# Two binder helices against a Paenibacillus DUF1811 protein

A tryptophan projecting from a strand was the landmark of this site on the target, a DUF1811 family protein from Paenibacillus. A 76-residue minibinder laid its second helix across that ring, while its first ran along the target's helical face. Every structure and binding effect described here was computed, and none was measured.

Target sequence: MNTRYSELSQEQLREEIERLEKELAKAESAWQENVIRQKAYMAKSYLMKGLQLPQGTYRVGHEPRTFQLERMNGIMAWGRWDDGEEGAVPIAALLLP

Starting binder: QDVFALAFRVLTLYLILYDWVRDEGEEEEEEEEEDDDDDDDTRRDIKRMKRIARRETKKLIKEIRKALRRRRFRRQ

The two are predicted to dock like this:
């Protein structure tokens, strides 16, 4: 379903996350699992809108690189990867490895 | 592999951009008569995200071409 998560209520977001977690349990490939996880990170980030995380170094989901958090805007955490590249990730990906 | 990880990052960035840059397929009806300094940061961040997505897409294309060259070389 191509529903924009930014338009969902908190109840609708919780329902979507629950649906995605059930789909994750049924996933048959690593690719399918990863797609479902990214959607879940986005939905969870909208639930966490307004959360403020301290600056510092975080692990991000299934990324081998670590992420230096510099600032946040809405659902996005902005910063740099440990190789110096600029990056942007949803905030839930920092909290839910 | 590197191609798998790169494709995943590109997908994530495009999904976020799609959600942030509202594509309604029509006009924006609200007139932009009041400017708010907080909104400028979001617009700049959208530009940055597009730049990052383009960068990651270029890396992905390079890795795909590299993988295809290996297959072609092995056939000769």
């Amino acid at each position: 379903m191509n529903t924009r998560y930014s338009e969902l209520s908190q109840e609708q977001l919780r329902e979507e996350i629950e649906r995605l977690e059930k789909e994750l349990a049924k996933a048959e490939s690593a690719w399918q699992e990863n797609v479902i996880r990214q959607k879940a990170y986005m939905a969870k980030s909208y639930l966490m809108k307004g959360l403020q995380l301290p600056q510092g170094t975080y692990r991000v989901g299934h990324e081998p690189r670590t992420f230096q958090l510099e600032r946040m805007n809405g659902i996005m955490a902005w910063g740099r990867w440990d190789d110096g590249e600029e990056g942007a990730v949803p905030i839930a990906a920092l909290l839910l490895p | 592999q590197d191609v798998f990880a790169l494709a995943f990052r590109v997908l994530t960035l495009y999904l976020i951009l799609y959600d942030w840059v509202r594509d309604e397929g029509e006009e924006e009806e609200e007139e932009e008569e009041e400017d708010d300094d907080d909104d400028d940061d979001t617009r700049r961040d959208i530009k940055r995200m597009k730049r990052i997505a383009r960068r990651e897409t270029k890396k992905l294309i390079k890795e795909i071409r590299k993988a295809l060259r290996r297959r072609r070389f092995r056939r000769q």

Each trial modified the parent sequence, meaning the best design up to that point.

## Along both helices, from target W31 to W78

Trial 1, L11->N, left predicted binding about the same, and the parent sequence stayed. In helix 1, the leucine had only grazed target V35, whereas asparagine lay against target Q38 and hydrogen-bonded to it. The new bond may only have repaid the cost of taking an amide out of water.

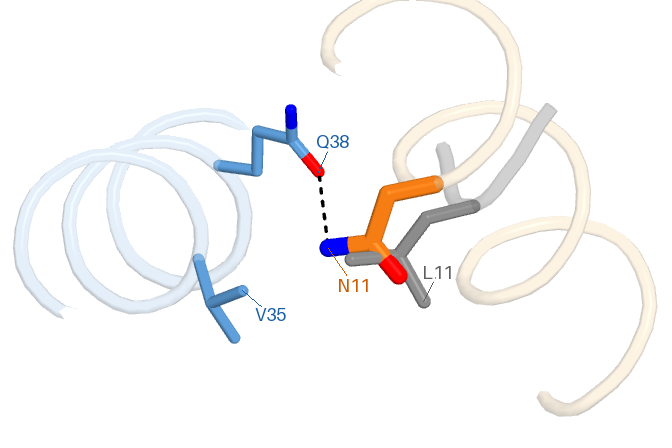
L11->N near target V35 and Q38, with the old side chain gray, the new one orange and target residues blue. In every panel, a dashed line is a polar contact in that particular model; the description keeps to bonds found in a majority of the models.

Trial 2, D23->M/R55->E, was neither favored nor disfavored by the calculation. Binder D23 had brushed target R4, and R55 in helix 2 had formed a salt bridge with target E85. Reversing that charge might be expected to hurt, but the variant could not be placed reliably enough to explain the tolerance.

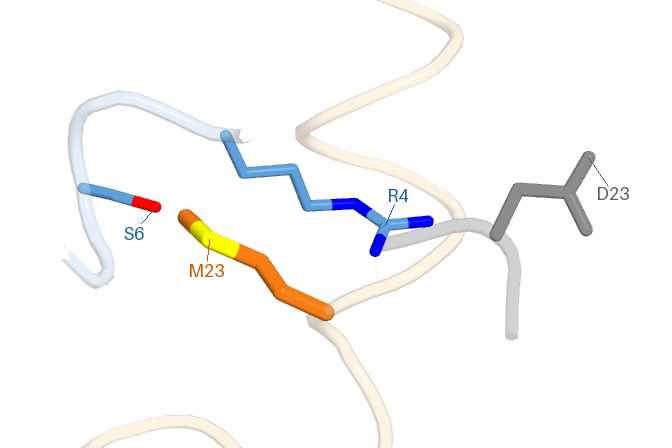
D23->M, overlaid on the earlier pose, beside target R4 and S6.

Trial 3, T12->A/M49->N, was predicted to bind more weakly and was dropped. Binder T12 had hydrogen-bonded to target Q38, and M49 had rested on target M76 and W78. Losing the hydroxyl or putting an amide against that nonpolar patch could each have been costly, though the new geometry was uncertain.

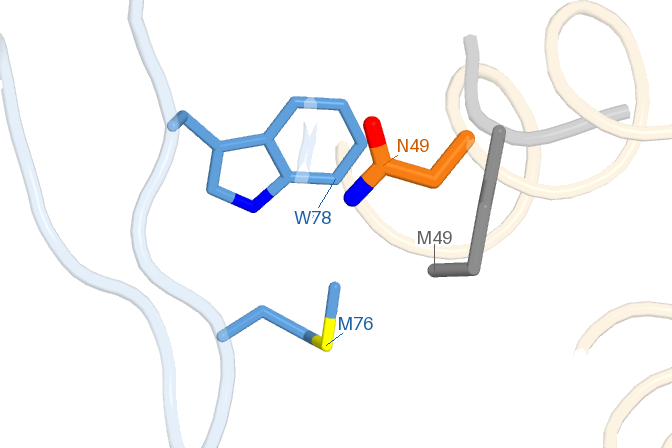
M49->N, overlaid on the earlier pose, with target M76 and W78.

Trial 4, F4->E/E27->D, made no real difference to the prediction. Glutamate gave up the phenylalanine's contact with target W31, and binder F8 came away from target Q38. Loop position 27 had no lasting contact with either side chain. The ring at position 4 thus seemed dispensable in this background.

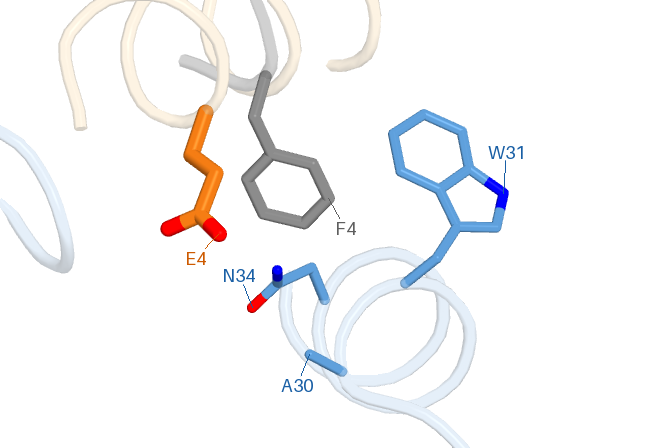
F4->E beside target A30, W31 and N34.

In trial 5, D19->L/D45->I came out level with the parent sequence. Binder D19 had hydrogen-bonded to target Y46 and the Y5 backbone, while D45 had paired with target R71, bonded to N73 and leaned on W78. Nonpolar side chains cannot make those polar bonds, and no dependable model showed what compensated.

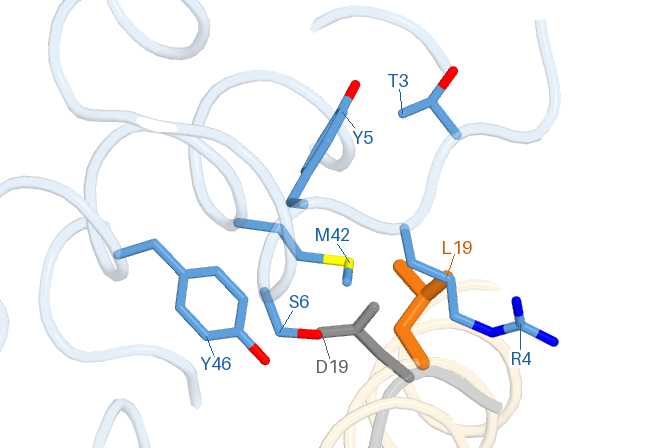
D19->L, overlaid on the earlier pose, among target R4, Y5, M42 and Y46.

Trial 6, R9->K/T42->I, also left predicted binding essentially unchanged, so the starting design remained the parent sequence. Binder R9 had formed a salt bridge with target E63, close to the positive R65, and T42 had skimmed target N73. Lysine preserved the charge, but its placement was unresolved.

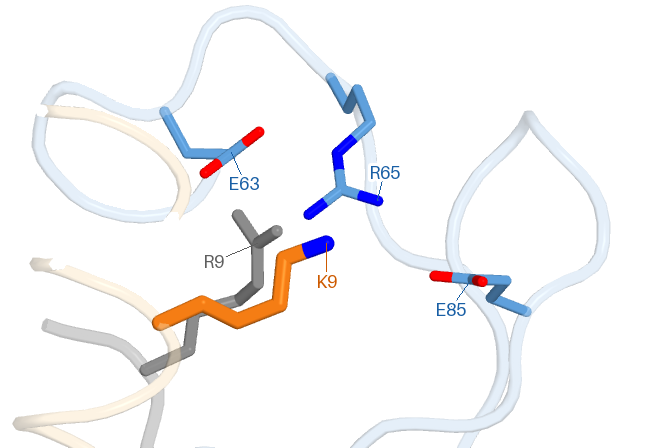
R9->K with target E63, R65 and E85.

## Helix 1 near target M42 and the N-terminus

Trial 7, L15->T, was predicted to bind more tightly and was carried forward. Leucine had scarcely reached target M42; threonine settled against it and hydrogen-bonded to target Q38. Binder F8 also gained target Y41, although T12 lost its bond to Q38, I16 left P90, and D19 lost its bond to the Y5 backbone. This lone substitution earned the credit, probably because a methyl and a hydroxyl suited a spot between methionine and glutamine.

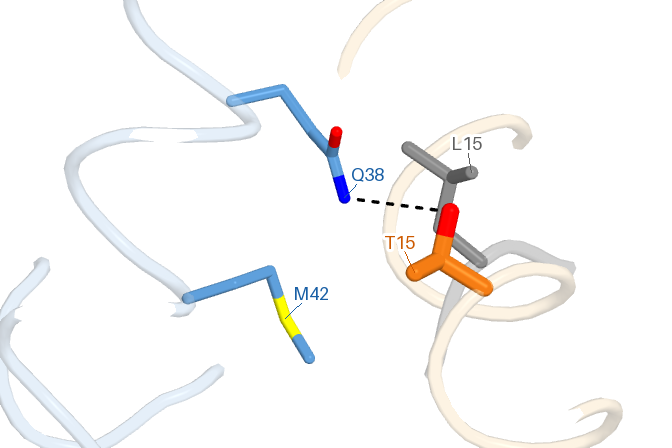
L15->T with target Q38 and M42.

Trial 8, D19->Q/R22->K, was favored by the calculation and became the parent sequence. Position 19 traded a hydrogen bond to target Y46 for packing against Y5 and M42. Binder R22 had sat near the like-charged target R4, whereas K22 made a backbone hydrogen bond with it. The pose also shifted, taking binder F8 and L11 off target Q38 and onto W31. A longer, neutral side chain may have suited position 19, but neither substitution was tested alone.

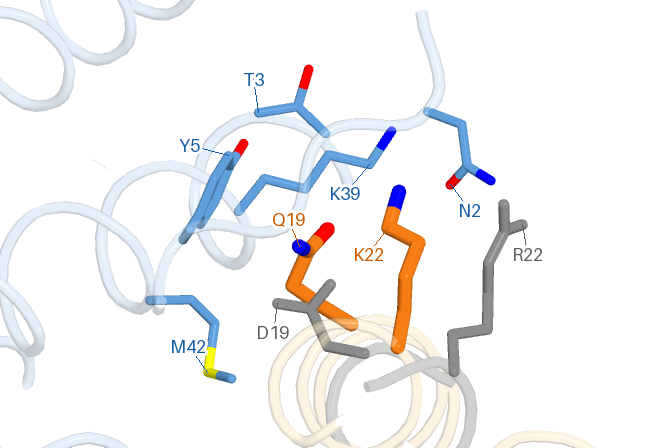
D19->Q/R22->K, with the old binder overlaid on the new pose, near target N2, T3, Y5 and M42.

Trial 9, Q19->K/K22->L/E24->R, was disfavored and discarded. K19 kept the packing on target Y5 and M42 and added a bond to the T3 backbone, while L22 touched target N2 instead of bonding to R4. R24 lost the glutamate's hydrogen bond to target Y46, which binder D23 picked up, and binder W20 left target M42. The losses may have outweighed the gains, with no single substitution clearly responsible.

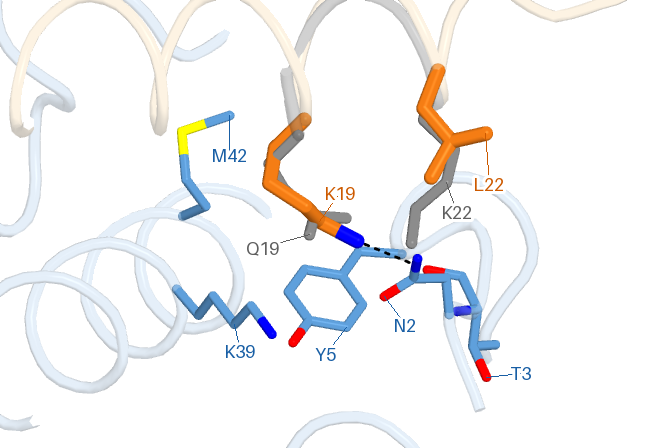
Q19->K/K22->L near target N2, T3, Y5 and M42.

Trial 10, E27->F, was predicted to bind about as tightly as the parent sequence and was not kept. Neither residue held on to the target from this loop, so the ring apparently had nothing to bury against.

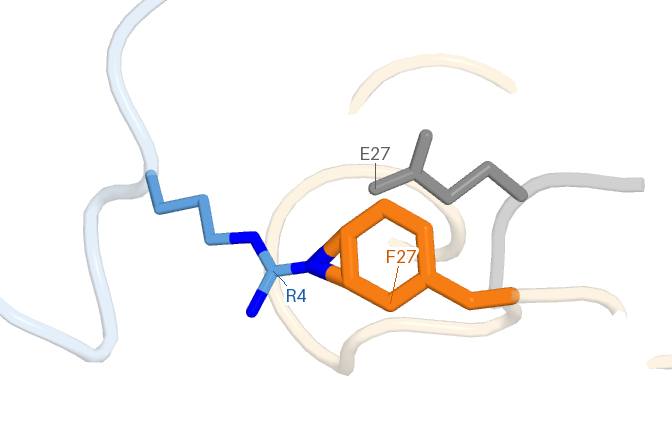
E27->F with target R4.

## Helix 1 near target W31 and E63

Trial 11, A5->T/L11->N, was predicted to bind more tightly, and both substitutions were kept. Position 5 made no persistent contact before or after, and position 11 retained target W31 while losing V35. These contacts did not explain the gain.

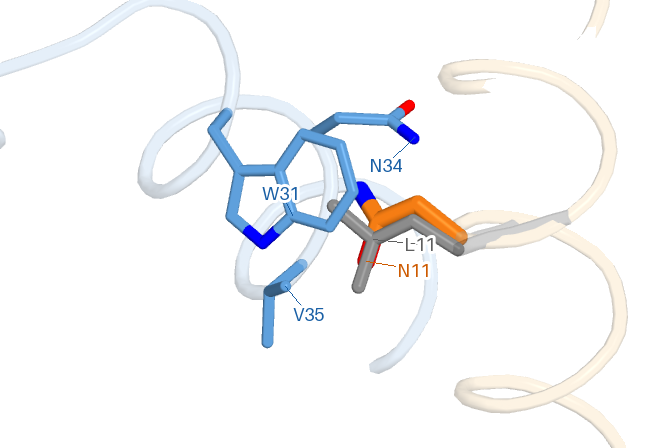
L11->N beside target W31, N34 and V35.

Trial 12, F8->R/N11->L/K22->F, was favored and gave the next parent sequence. Position 8 left target A30 and W31 for a salt bridge with E63, the restored leucine covered target W31 and V35, and F22 lay against target T3 and R4, with a backbone hydrogen bond to R4. Its lysine predecessor had by then been resting on target N2. In helix 2, M49 regained target W78 and R55 regained E85, though some packing was lost elsewhere, including binder I16 on target M42. Both charge pairing and added nonpolar contact plausibly contributed.

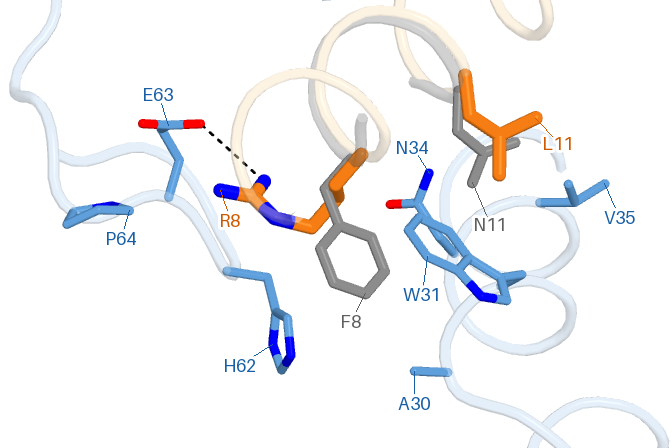
F8->R/N11->L with target A30, W31, V35 and E63.

Trial 13, R9->I/D41->E, was predicted to bind far more weakly and was rejected. Binder R9 had paired with target E63 and lain along R65, while D41 had only grazed target N73. The variant had no trustworthy pose. Losing the salt bridge seemed the likelier cause, since isoleucine has neither arginine's charge nor its reach, but the substitutions were not separated.

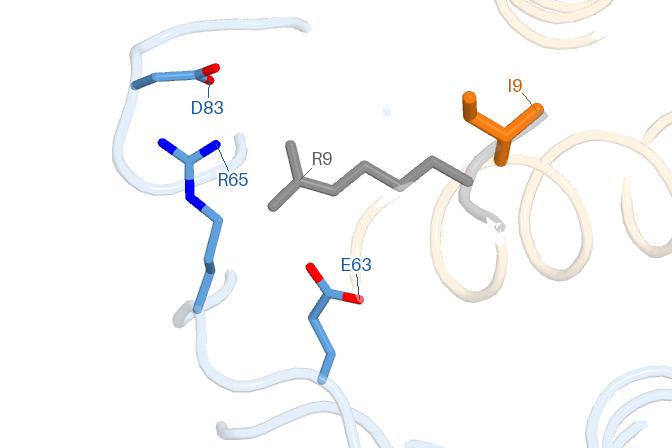
R9->I near target E63, R65 and D83.

## The target's strands and helical face

Trial 14, M49->L, had no appreciable predicted effect, so methionine stayed. It had sat against target W78, whereas leucine made only glancing contact with W78 and A88. Looser packing seemed tolerable here, at least with a nonpolar side chain.

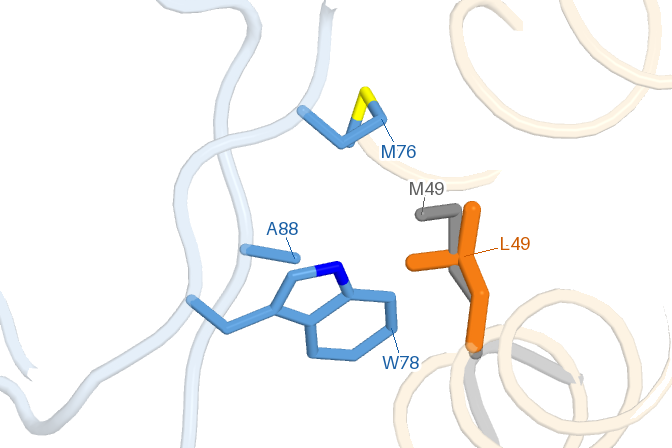
M49->L with target M76, W78 and A88.

Trial 15, R9->K/D23->Q/E24->M, was strongly disfavored by the calculation and was dropped. K9 paired with target E85 instead of E63 while remaining near R65, and binder R8 lost E63 too. Q23 still bonded to the target backbone at Y5 and S6, but M24 lost the bond to target Y46. Releasing E63, losing that bond, or both could account for the drop. Because R9->K had been tolerated in trial 6, any penalty from lysine probably depended on the surrounding sequence.

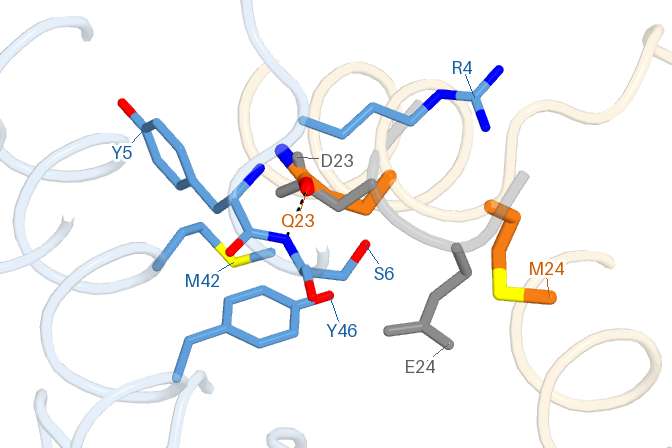
D23->Q/E24->M near target R4, Y5, S6 and Y46.

Trial 16, L11->N/D41->E/R54->K, left predicted binding about where it was, and the parent sequence stood. N11 exchanged packing on target W31 and V35 for a hydrogen bond to N34, and binder F4 and A7 also left W31. E41 reached target N73 and formed a salt bridge with R71, while position 54 made no lasting contact either way. Gains and losses may have cancelled, and the tolerance of E41 pointed further toward R9->I as the problem in trial 13.

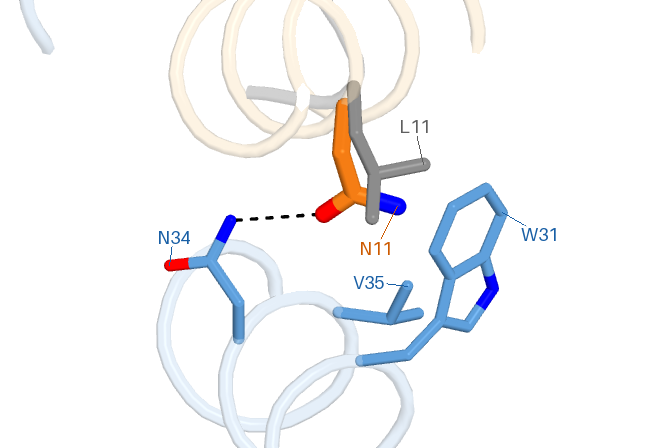
L11->N with target W31, N34 and V35.

## The whole interface

The best design came from trial 12 and was predicted to bind far more tightly than the start, with a confidently modelled interface. Its net substitutions were A5->T/F8->R/L15->T/D19->Q/R22->F.

Final binder: QDVFTLARRVLTLYTILYQWVFDEGEEEEEEEEEDDDDDDDTRRDIKRMKRIARRETKKLIKEIRKALRRRRFRRQ

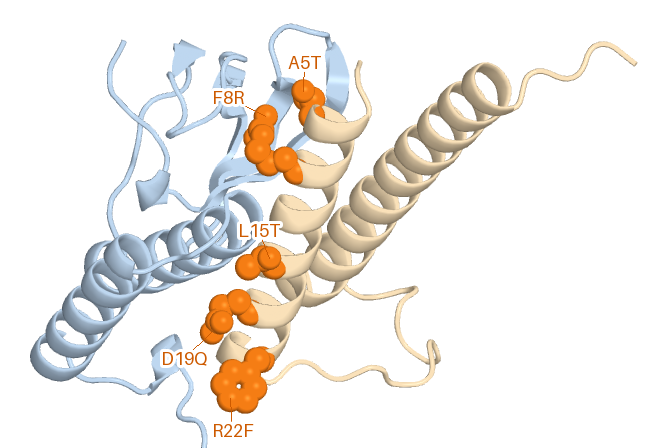
The final complex, with the target pale blue, the binder pale orange and side chains that differ from the start as orange spheres.

The predictions favored a first helix with arginines at 8 and 9 facing target E63, and a small, partly polar threonine at 15 beside target Q38, the only gain traced to a single substitution. Further along, they favored a combination of neutral glutamine at 19 against target Y5 and M42, phenylalanine at 22 against T3 and R4, and a hydrogen-bond acceptor at 24 for Y46. Binder I16 and W20 covered the nonpolar patch around target M76, although neither was varied.

On helix 2, the favored design kept a nonpolar residue at 49 by target W78, an acid at 45 for R71, and basic residues facing E85 and E86. Variants lacking the original charge at 45 or 55 were tolerated, as were changes at 4, 11 and 27. The calculation argued against combinations that removed R9 once R8 was present, replaced E24 with arginine or methionine, or stripped the hydroxyl from 12 while making 49 polar.